The DUF1540 domain-containing protein from Lachnoclostridium posed a mixed chemical problem. Its site combined a few hydrophobic side chains, charges of both signs, and glycines that offer a partner little but backbone. A nanobody (VHH) had to fit all of these at once.

The target sequence: MTDLRCEVCNCAYNDNHLCERKNISVKGPSAESPDATCCDSFCECGHGAKNAVHGEAALETDIYCNAEDCVHNECEKCTAHSIDVRGIGASQPEGTLCATFNCRHGESSYINSSIS

The starting nanobody: EVQLVESGGGLVQAGDSLRLSCTASGRIVSPLLMAWFRQAPGKEREFVSVINEAAGFKDYADSVRGRFSISADSAKNTVYLQMNSLKPEDTAVYYCAVELLISGGGSSDPYVELHWGQGTQVTVSS

Co-folded model of the target and the binder:
């Protein structure tokens, strides 16, 4: 379980920056930066989502994630203590992103730039 | 310190075109999502367009689809909105909004932060 803060206020599941879903799916199979990820569970506020989202929003959410290059990804599940999902004005999943994404490859290269 | 500077607004006639730009400056690693919103007098701010170059993704509000085109120059931290076939209904203050990956200042990891521009007025006369 991971603490989810969601800034995507026009998502049908968003309730005061919390998510009404018990789990979400984050996509980004080749992502090397946050903008190549998205919340695939996003649904724009509309008529079709009302009956599916009567649950109470909770801070803790199960995060499934295929962004395998993220340091928090273990076996397609997020192990971060908390994540932040953003996407101002999103109308589709691709308008959202996981702001907590941190790439394994880029971080390794950056660390090697320290003084020897 | 991060700043967004918008430009390109003005007074035009119906059917004319305008190009808005918004440039981010400061301790920016990269722009992530770049968007345009607008607010007409007495109305709520509304979505106009968004671009995510990394995802190869653009989207538009239905009211501007086919007339407006969003693009970005990530090397210059700049987003553009090309507005064609302008209508009086397009009259509003236009704001850029950018999710930016910002440098933490050498001792901290980069972080993502939403920034808004100050707005630029577009007025379309009939």

Every structure and outcome here came from prediction, and none from experiment. Residues are numbered sequentially along each chain, not by an antibody scheme.

In the starting model, the binder's CDR1 laid L32 against target P34, D35 and L97, and L33 against target G95 and L97. CDR2 spanned target D35 and the stretch from S91 to G95, while E99 in CDR3 formed a salt bridge with target R86. The binder's framework aromatics F37, F47 and W116 covered target I88 and G89. Each round edited the best design so far, called the template, and was judged against it.

## Round 1: L33→Y and L114→I

Applied to the template, L33→Y with L114→I strongly disfavored predicted binding. Binder L33 had rested on target G95 and L97, and binder L114 on target I88, but the variant could not be placed reliably. Tyrosine may have been too bulky so close to the target's backbone, although the change in branching at 114 could also have mattered.

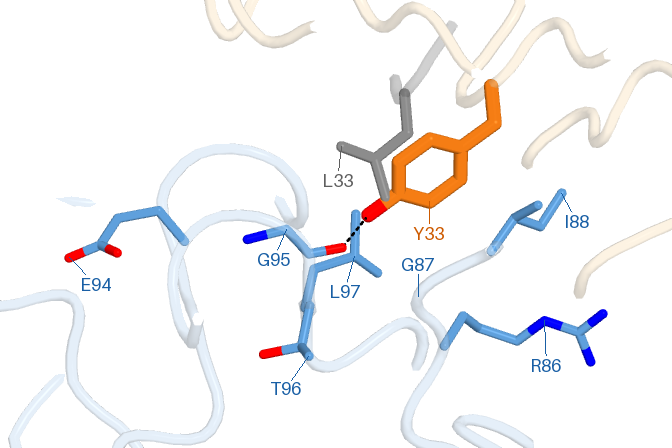
Binder L33→Y near target G95 and L97, with the old side chain in gray, the new one in orange and target residues in blue. These views use one predicted model apiece and draw its polar contacts as dashes; the discussion ignores those that don't recur across predictions.

## Round 2: E113→V

Under the E113→V variant, interaction with the target was predicted to be heavily disfavored. Binder E113 had only grazed target R86, yet the model lost confidence in the complex. So slight a contact did not explain the result; electrostatic attraction or the shape of CDR3 may have been involved.

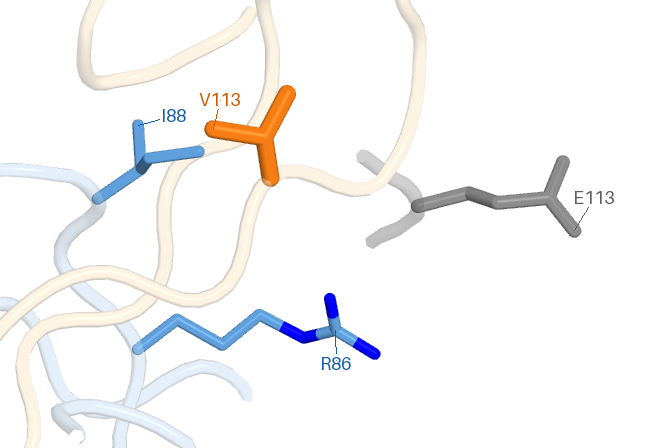
Binder E113→V, laid onto the template's pose, beside target R86 and I88.

## Round 3: N52→P

The N52→P variant looked, in prediction, like a far worse binder than the template. Binder N52 had lain against target D35 and hydrogen-bonded to its backbone, and with proline no dependable arrangement emerged. Proline has no hydrogen-bond donor and constrains the main chain, so either the lost bond or a distorted CDR2 could have been responsible.

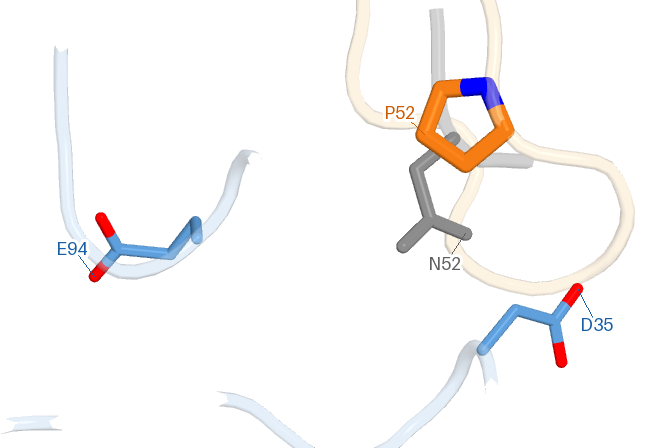
Binder N52→P next to target D35 and E94.

## Round 4: L33→R, N52→S and D59→P

Per the model, L33→R, N52→S and D59→P together probably impaired recognition of the target severely. In the template, binder L33 had met target G95 and L97, binder N52 had bonded to the backbone of target D35, and binder D59 to target S91. With all three disturbed and the new complex uncertain, no single edit could be blamed.

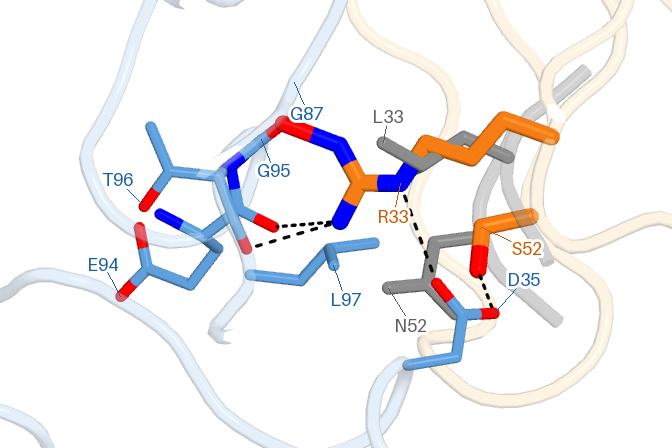
Binder L33→R and N52→S among target D35, E94, G95 and L97.

## Round 5: F57→T

Honestly, the F57→T mutant looked like a large step backward in the model. The ring of binder F57 had lain across target Q92, E94 and G95, whereas the threonine variant found no convincing position. A flat ring can cover the backbone exposed at a glycine, and a short, branched side chain presumably could not span that surface.

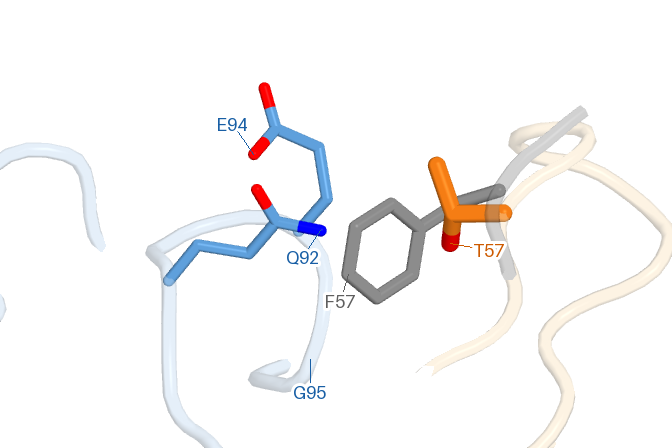
Binder F57→T facing target Q92, E94 and G95.

## Round 6: L33→M and D59→Y

Made on the template, L33→M with D59→Y sharply disfavored computed binding. The edits altered the binder's hydrophobic contact with target G95 and L97 and its hydrogen-bond partner for target S91, leaving the docking unresolved. Methionine is usually a mild replacement for leucine, and tyrosine a drastic one for aspartate, but their effects were not separated.

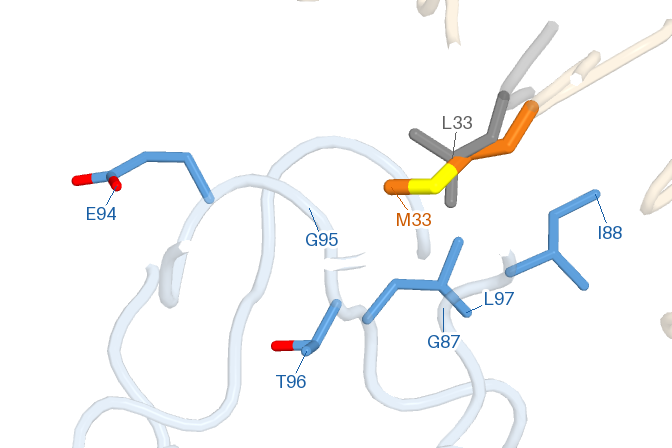
Binder L33→M near target I88, G95 and L97.

## Round 7: L32→K, N52→H and D59→T

With L32→K, N52→H and D59→T, the modelled interaction was strongly disfavored. Binder L32 had covered target P34, D35 and L97, while binder N52 and D59 had supplied hydrogen bonds. No trustworthy contacts could be read for their replacements. A charge on a largely hydrophobic patch was one plausible cost, and altered hydrogen-bond geometry another.

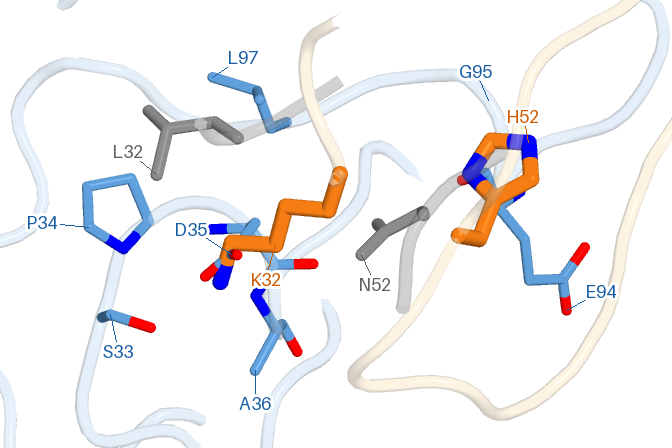
Binder L32→K and N52→H, overlaid on the template's pose, near target P34, D35, E94 and L97.

## Round 8: N52→Q and E113→D

The variant with N52→Q and E113→D looked like a much poorer predicted binder than the template. Both edits kept the functional group and changed its reach by one methylene, yet the binding mode became uncertain. The bond from binder N52 to the backbone of target D35 may have needed an exact length, but binder E113, near target R86, had already proved sensitive by itself.

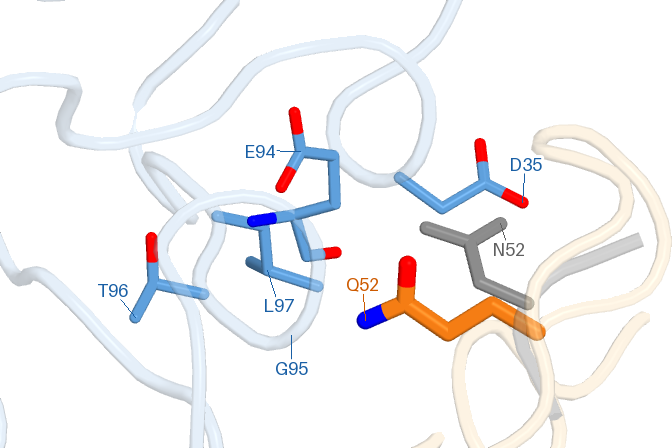
Binder N52→Q beside target D35, E94 and G95.

## Round 9: L32→D and N52→K

According to the model, L32→D with N52→K probably did serious harm to recognition. Both original binder residues had touched target D35, and the variant had no well-defined fit. Aspartate might have been repelled by that carboxylate. Lysine offered the complementary charge, but any such attraction was evidently too little to rescue the pair.

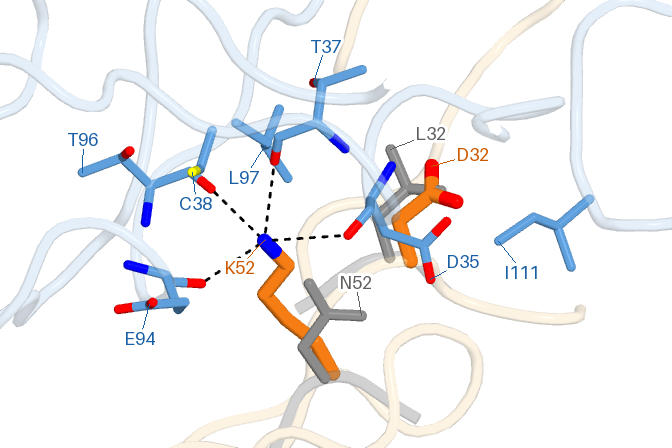
Binder L32→D and N52→K with target D35, E94 and L97.

## Round 10: A35→V and F57→N

Frankly, the mutant carrying A35→V and F57→N looked like a major predicted setback. Binder A35 had just brushed target I88, and binder F57 had covered target Q92, E94 and G95; afterwards the model could not settle on a complex. Losing the ring seemed a likely cause, as in round 5, though crowding by valine remained possible. The starting design was still the template.

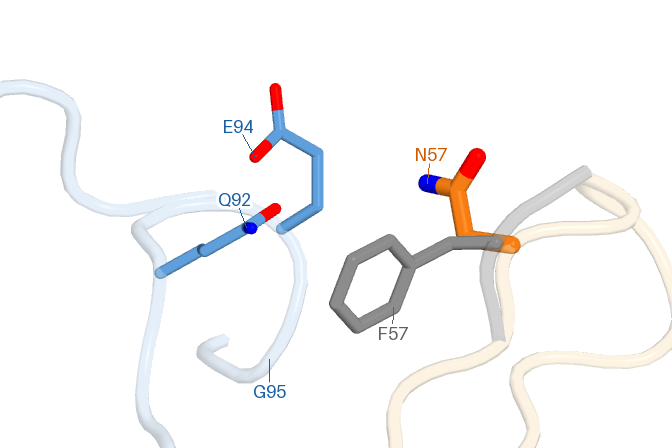
Binder F57→N, superposed on the template's pose, against target Q92, E94 and G95.

## Round 11: S30→R

Applied to the template, S30→R favored predicted binding. Binder S30 had made no lasting contact, whereas arginine reached out to hydrogen-bond with target S33 and form a salt bridge with target D35. The gain belonged to this edit alone, probably because it added a complementary charge without giving up an existing contact. This variant became the template.

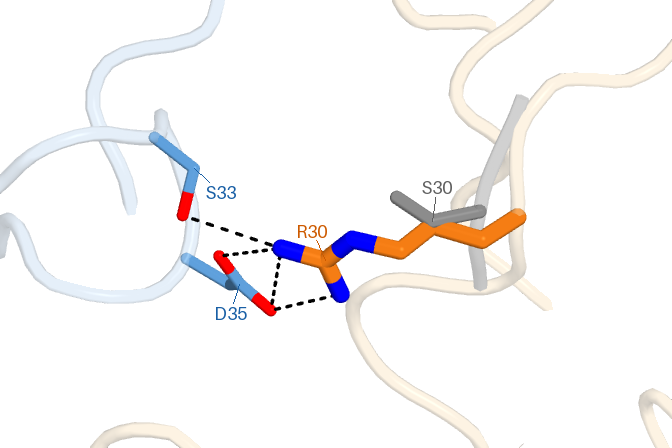
Binder S30→R with target S33 and D35.

## Round 12: F57→Y and I102→L

Under F57→Y and I102→L, the computed interaction was essentially unaffected. Binder Y57 kept the ring's contacts with target Q92, E94 and G95 and added a hydrogen bond to target S91. Binder position 102 had no consistent contact in either form. The new bond may have only repaid the cost of taking a hydroxyl out of water. Neither edit was kept from this round.

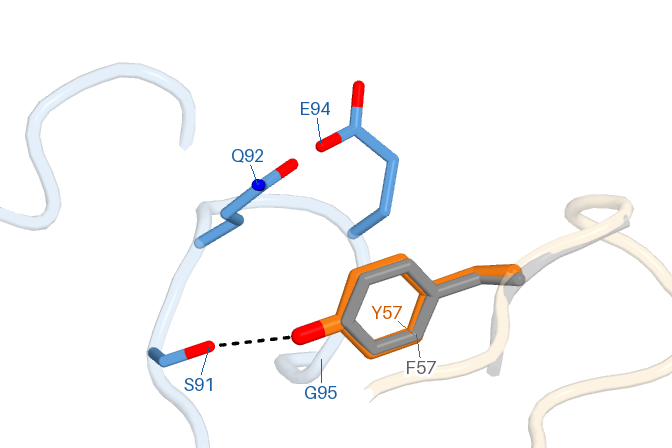
Binder F57→Y alongside target S91, Q92, E94 and G95.

## Round 13: E99→Y and S103→R

The variant with E99→Y and S103→R looked like a better binder than the template in the model. Binder position 99 gave up its salt bridge to target R86, but the tyrosine lay along target R86, G87 and I88 and hydrogen-bonded to the backbone of G87. Binder R103 just reached target I111, where serine had had no regular partner.

Elsewhere, binder D109 gained a hydrogen bond to target N102, and binder V112 exchanged its packing against target R86 for a backbone hydrogen bond. The contacts suggested that tyrosine mattered more, but no variant isolated it. Both edits entered the template.

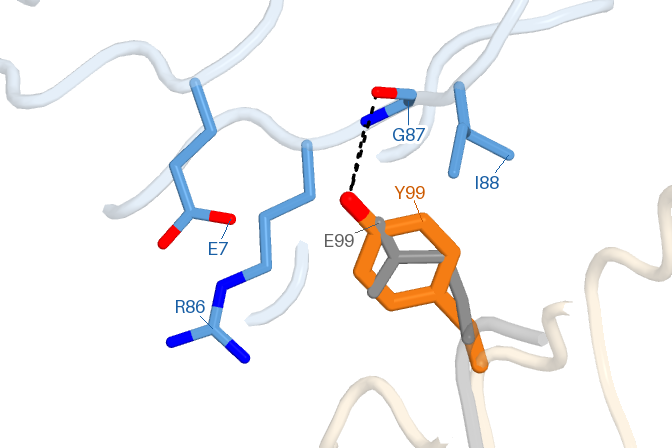
Binder E99→Y near target E7, R86, G87 and I88.

## Round 14: L33→K and N52→Q

Per the model, L33→K with N52→Q probably weakened recognition a great deal. In this template, binder L33 sat against target G87 and G95, and binder N52 bonded to the backbones of target D35 and E94. The variant gave no credible placement. Burying a charge or overextending the amide could each have accounted for that.

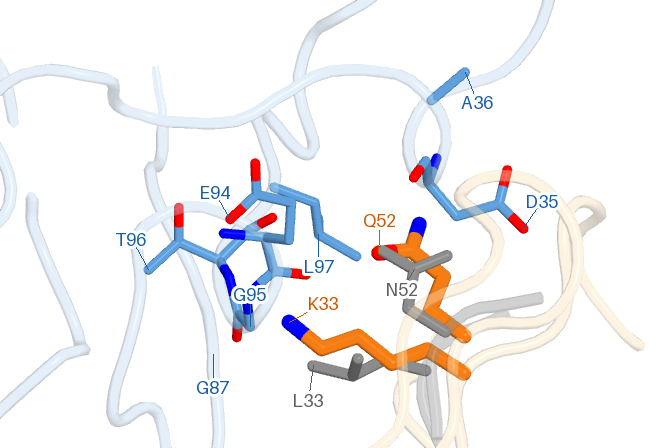
Binder L33→K and N52→Q, laid onto the template's pose, near target D35, G87, E94 and G95.

## Round 15: V50→F, N52→G and Y99→L

The V50→F, N52→G and Y99→L mutant honestly looked like a long step backward in prediction. Glycine removed the amide that had held the backbone of target D35 and E94, and leucine removed the tyrosine bonded to target G87. Phenylalanine added bulk where binder V50 had lightly touched target I88 and G89. The resulting complex was too uncertain to distinguish these possible costs.

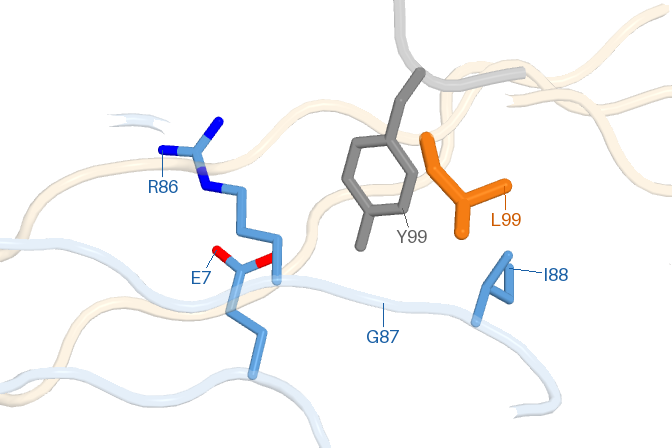
Binder Y99→L, overlaid on the template's pose, beside target E7, R86, G87 and I88.

## Round 16: L32→Y

Introduced into the template, L32→Y greatly disfavored modelled binding. Binder L32 had nestled against target P34 and D35, and with tyrosine the nanobody had no reliable orientation. Together with the lysine and aspartate variants, this single edit suggested that the patch preferred a compact, nonpolar side chain.

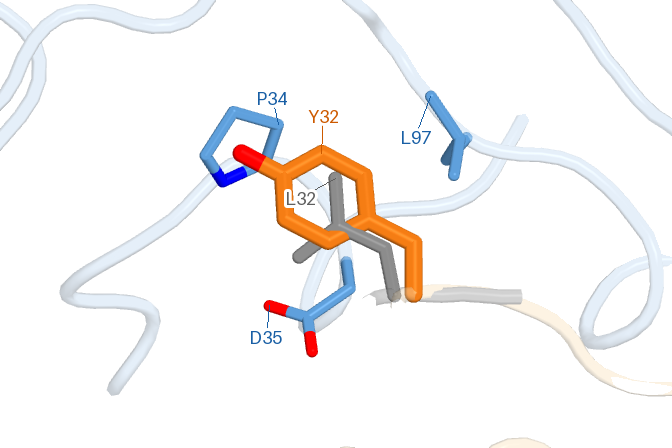
Binder L32→Y facing target P34, D35 and L97.

## Round 17: M34→K and F57→Y

With M34→K and F57→Y, interaction with the target was predicted to be favored. Binder Y57 still covered target Q92, E94 and G95, and now hydrogen-bonded to both the side chain and backbone of target S91. Binder position 34 made no persistent contact before or after, but its neighbors gained packing, L33 on target L97 and A35 on target I88. Binder W116 lost its contact with target I88.

Since F57→Y had been part of a neutral pair in round 12, the gain might have reflected the newer template, an indirect effect of lysine on CDR1, or both. The two edits were carried forward.

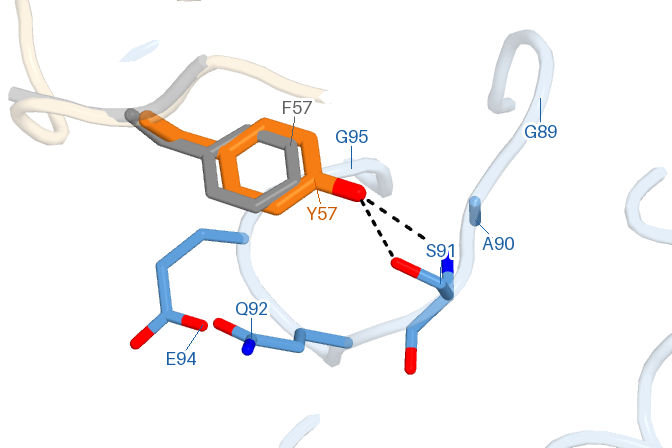
Binder F57→Y with target G89, S91, Q92, E94 and G95.

## Round 18: P31→L, D59→E and I102→L

The variant with P31→L, D59→E and I102→L looked like a better predicted binder than the template. Binder E59 kept the hydrogen bond to target S91 and, being longer, also leaned against it. Binder position 31 still only skimmed target D35, and binder 102 remained without a stable contact. Binder R30 gained packing against target D35, perhaps because removing the adjacent proline relaxed the loop. Credit could not be divided, and all three edits were kept.

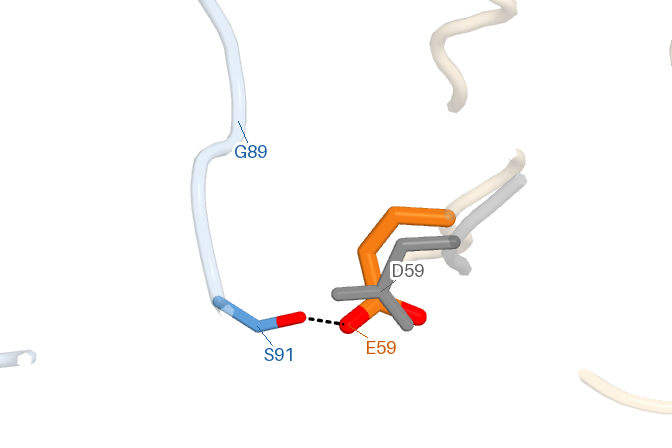
Binder D59→E beside target G89 and S91.

## The final design and what the target wanted

The best design came from round 18 and carried S30→R, P31→L, M34→K, F57→Y, D59→E, E99→Y, I102→L and S103→R. It was predicted to bind far better than the start, with a confidently modelled interface.

Its sequence: EVQLVESGGGLVQAGDSLRLSCTASGRIVRLLLKAWFRQAPGKEREFVSVINEAAGYKEYADSVRGRFSISADSAKNTVYLQMNSLKPEDTAVYYCAVYLLLRGGGSSDPYVELHWGQGTQVTVSS

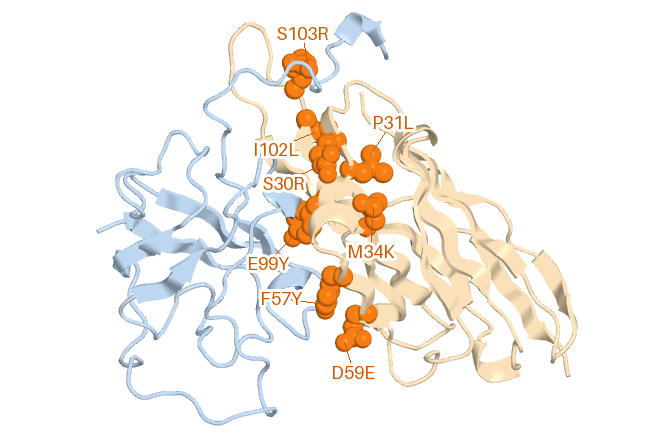
The final complex, with the target in pale blue, the binder in pale orange and side chains that differ from the start as orange spheres.

The predictions favored a closely fitted hydrophobic center. Binder L32 and L33 covered target P34, G87 and L97, while binder A35, F37, F47 and V50 gathered around target I88. Beside these they favored asparagine at binder 52, bonded to the backbone of target D35 and E94, and an aromatic ring at binder 57 over target Q92, E94 and G95. Tyrosine suited binder 99, lying on target R86 and I88, although its hydrogen-bond partner shifted from target G87 to E7 in the final model. Among charged residues, they favored arginine at binder 30 for target S33 and D35, a carboxylate at binder 59 for target S91, and retaining binder E113 despite its slight contact.

The clearest things to avoid in the binder, each tested alone, were tyrosine at 32, proline at 52, threonine in place of the ring at 57 and valine at 113. Every variant that replaced binder L32, L33 or N52 fared far worse, though most carried other edits too. Overall, the predictions favored preserving those side chains and adding polar contacts and packing around them.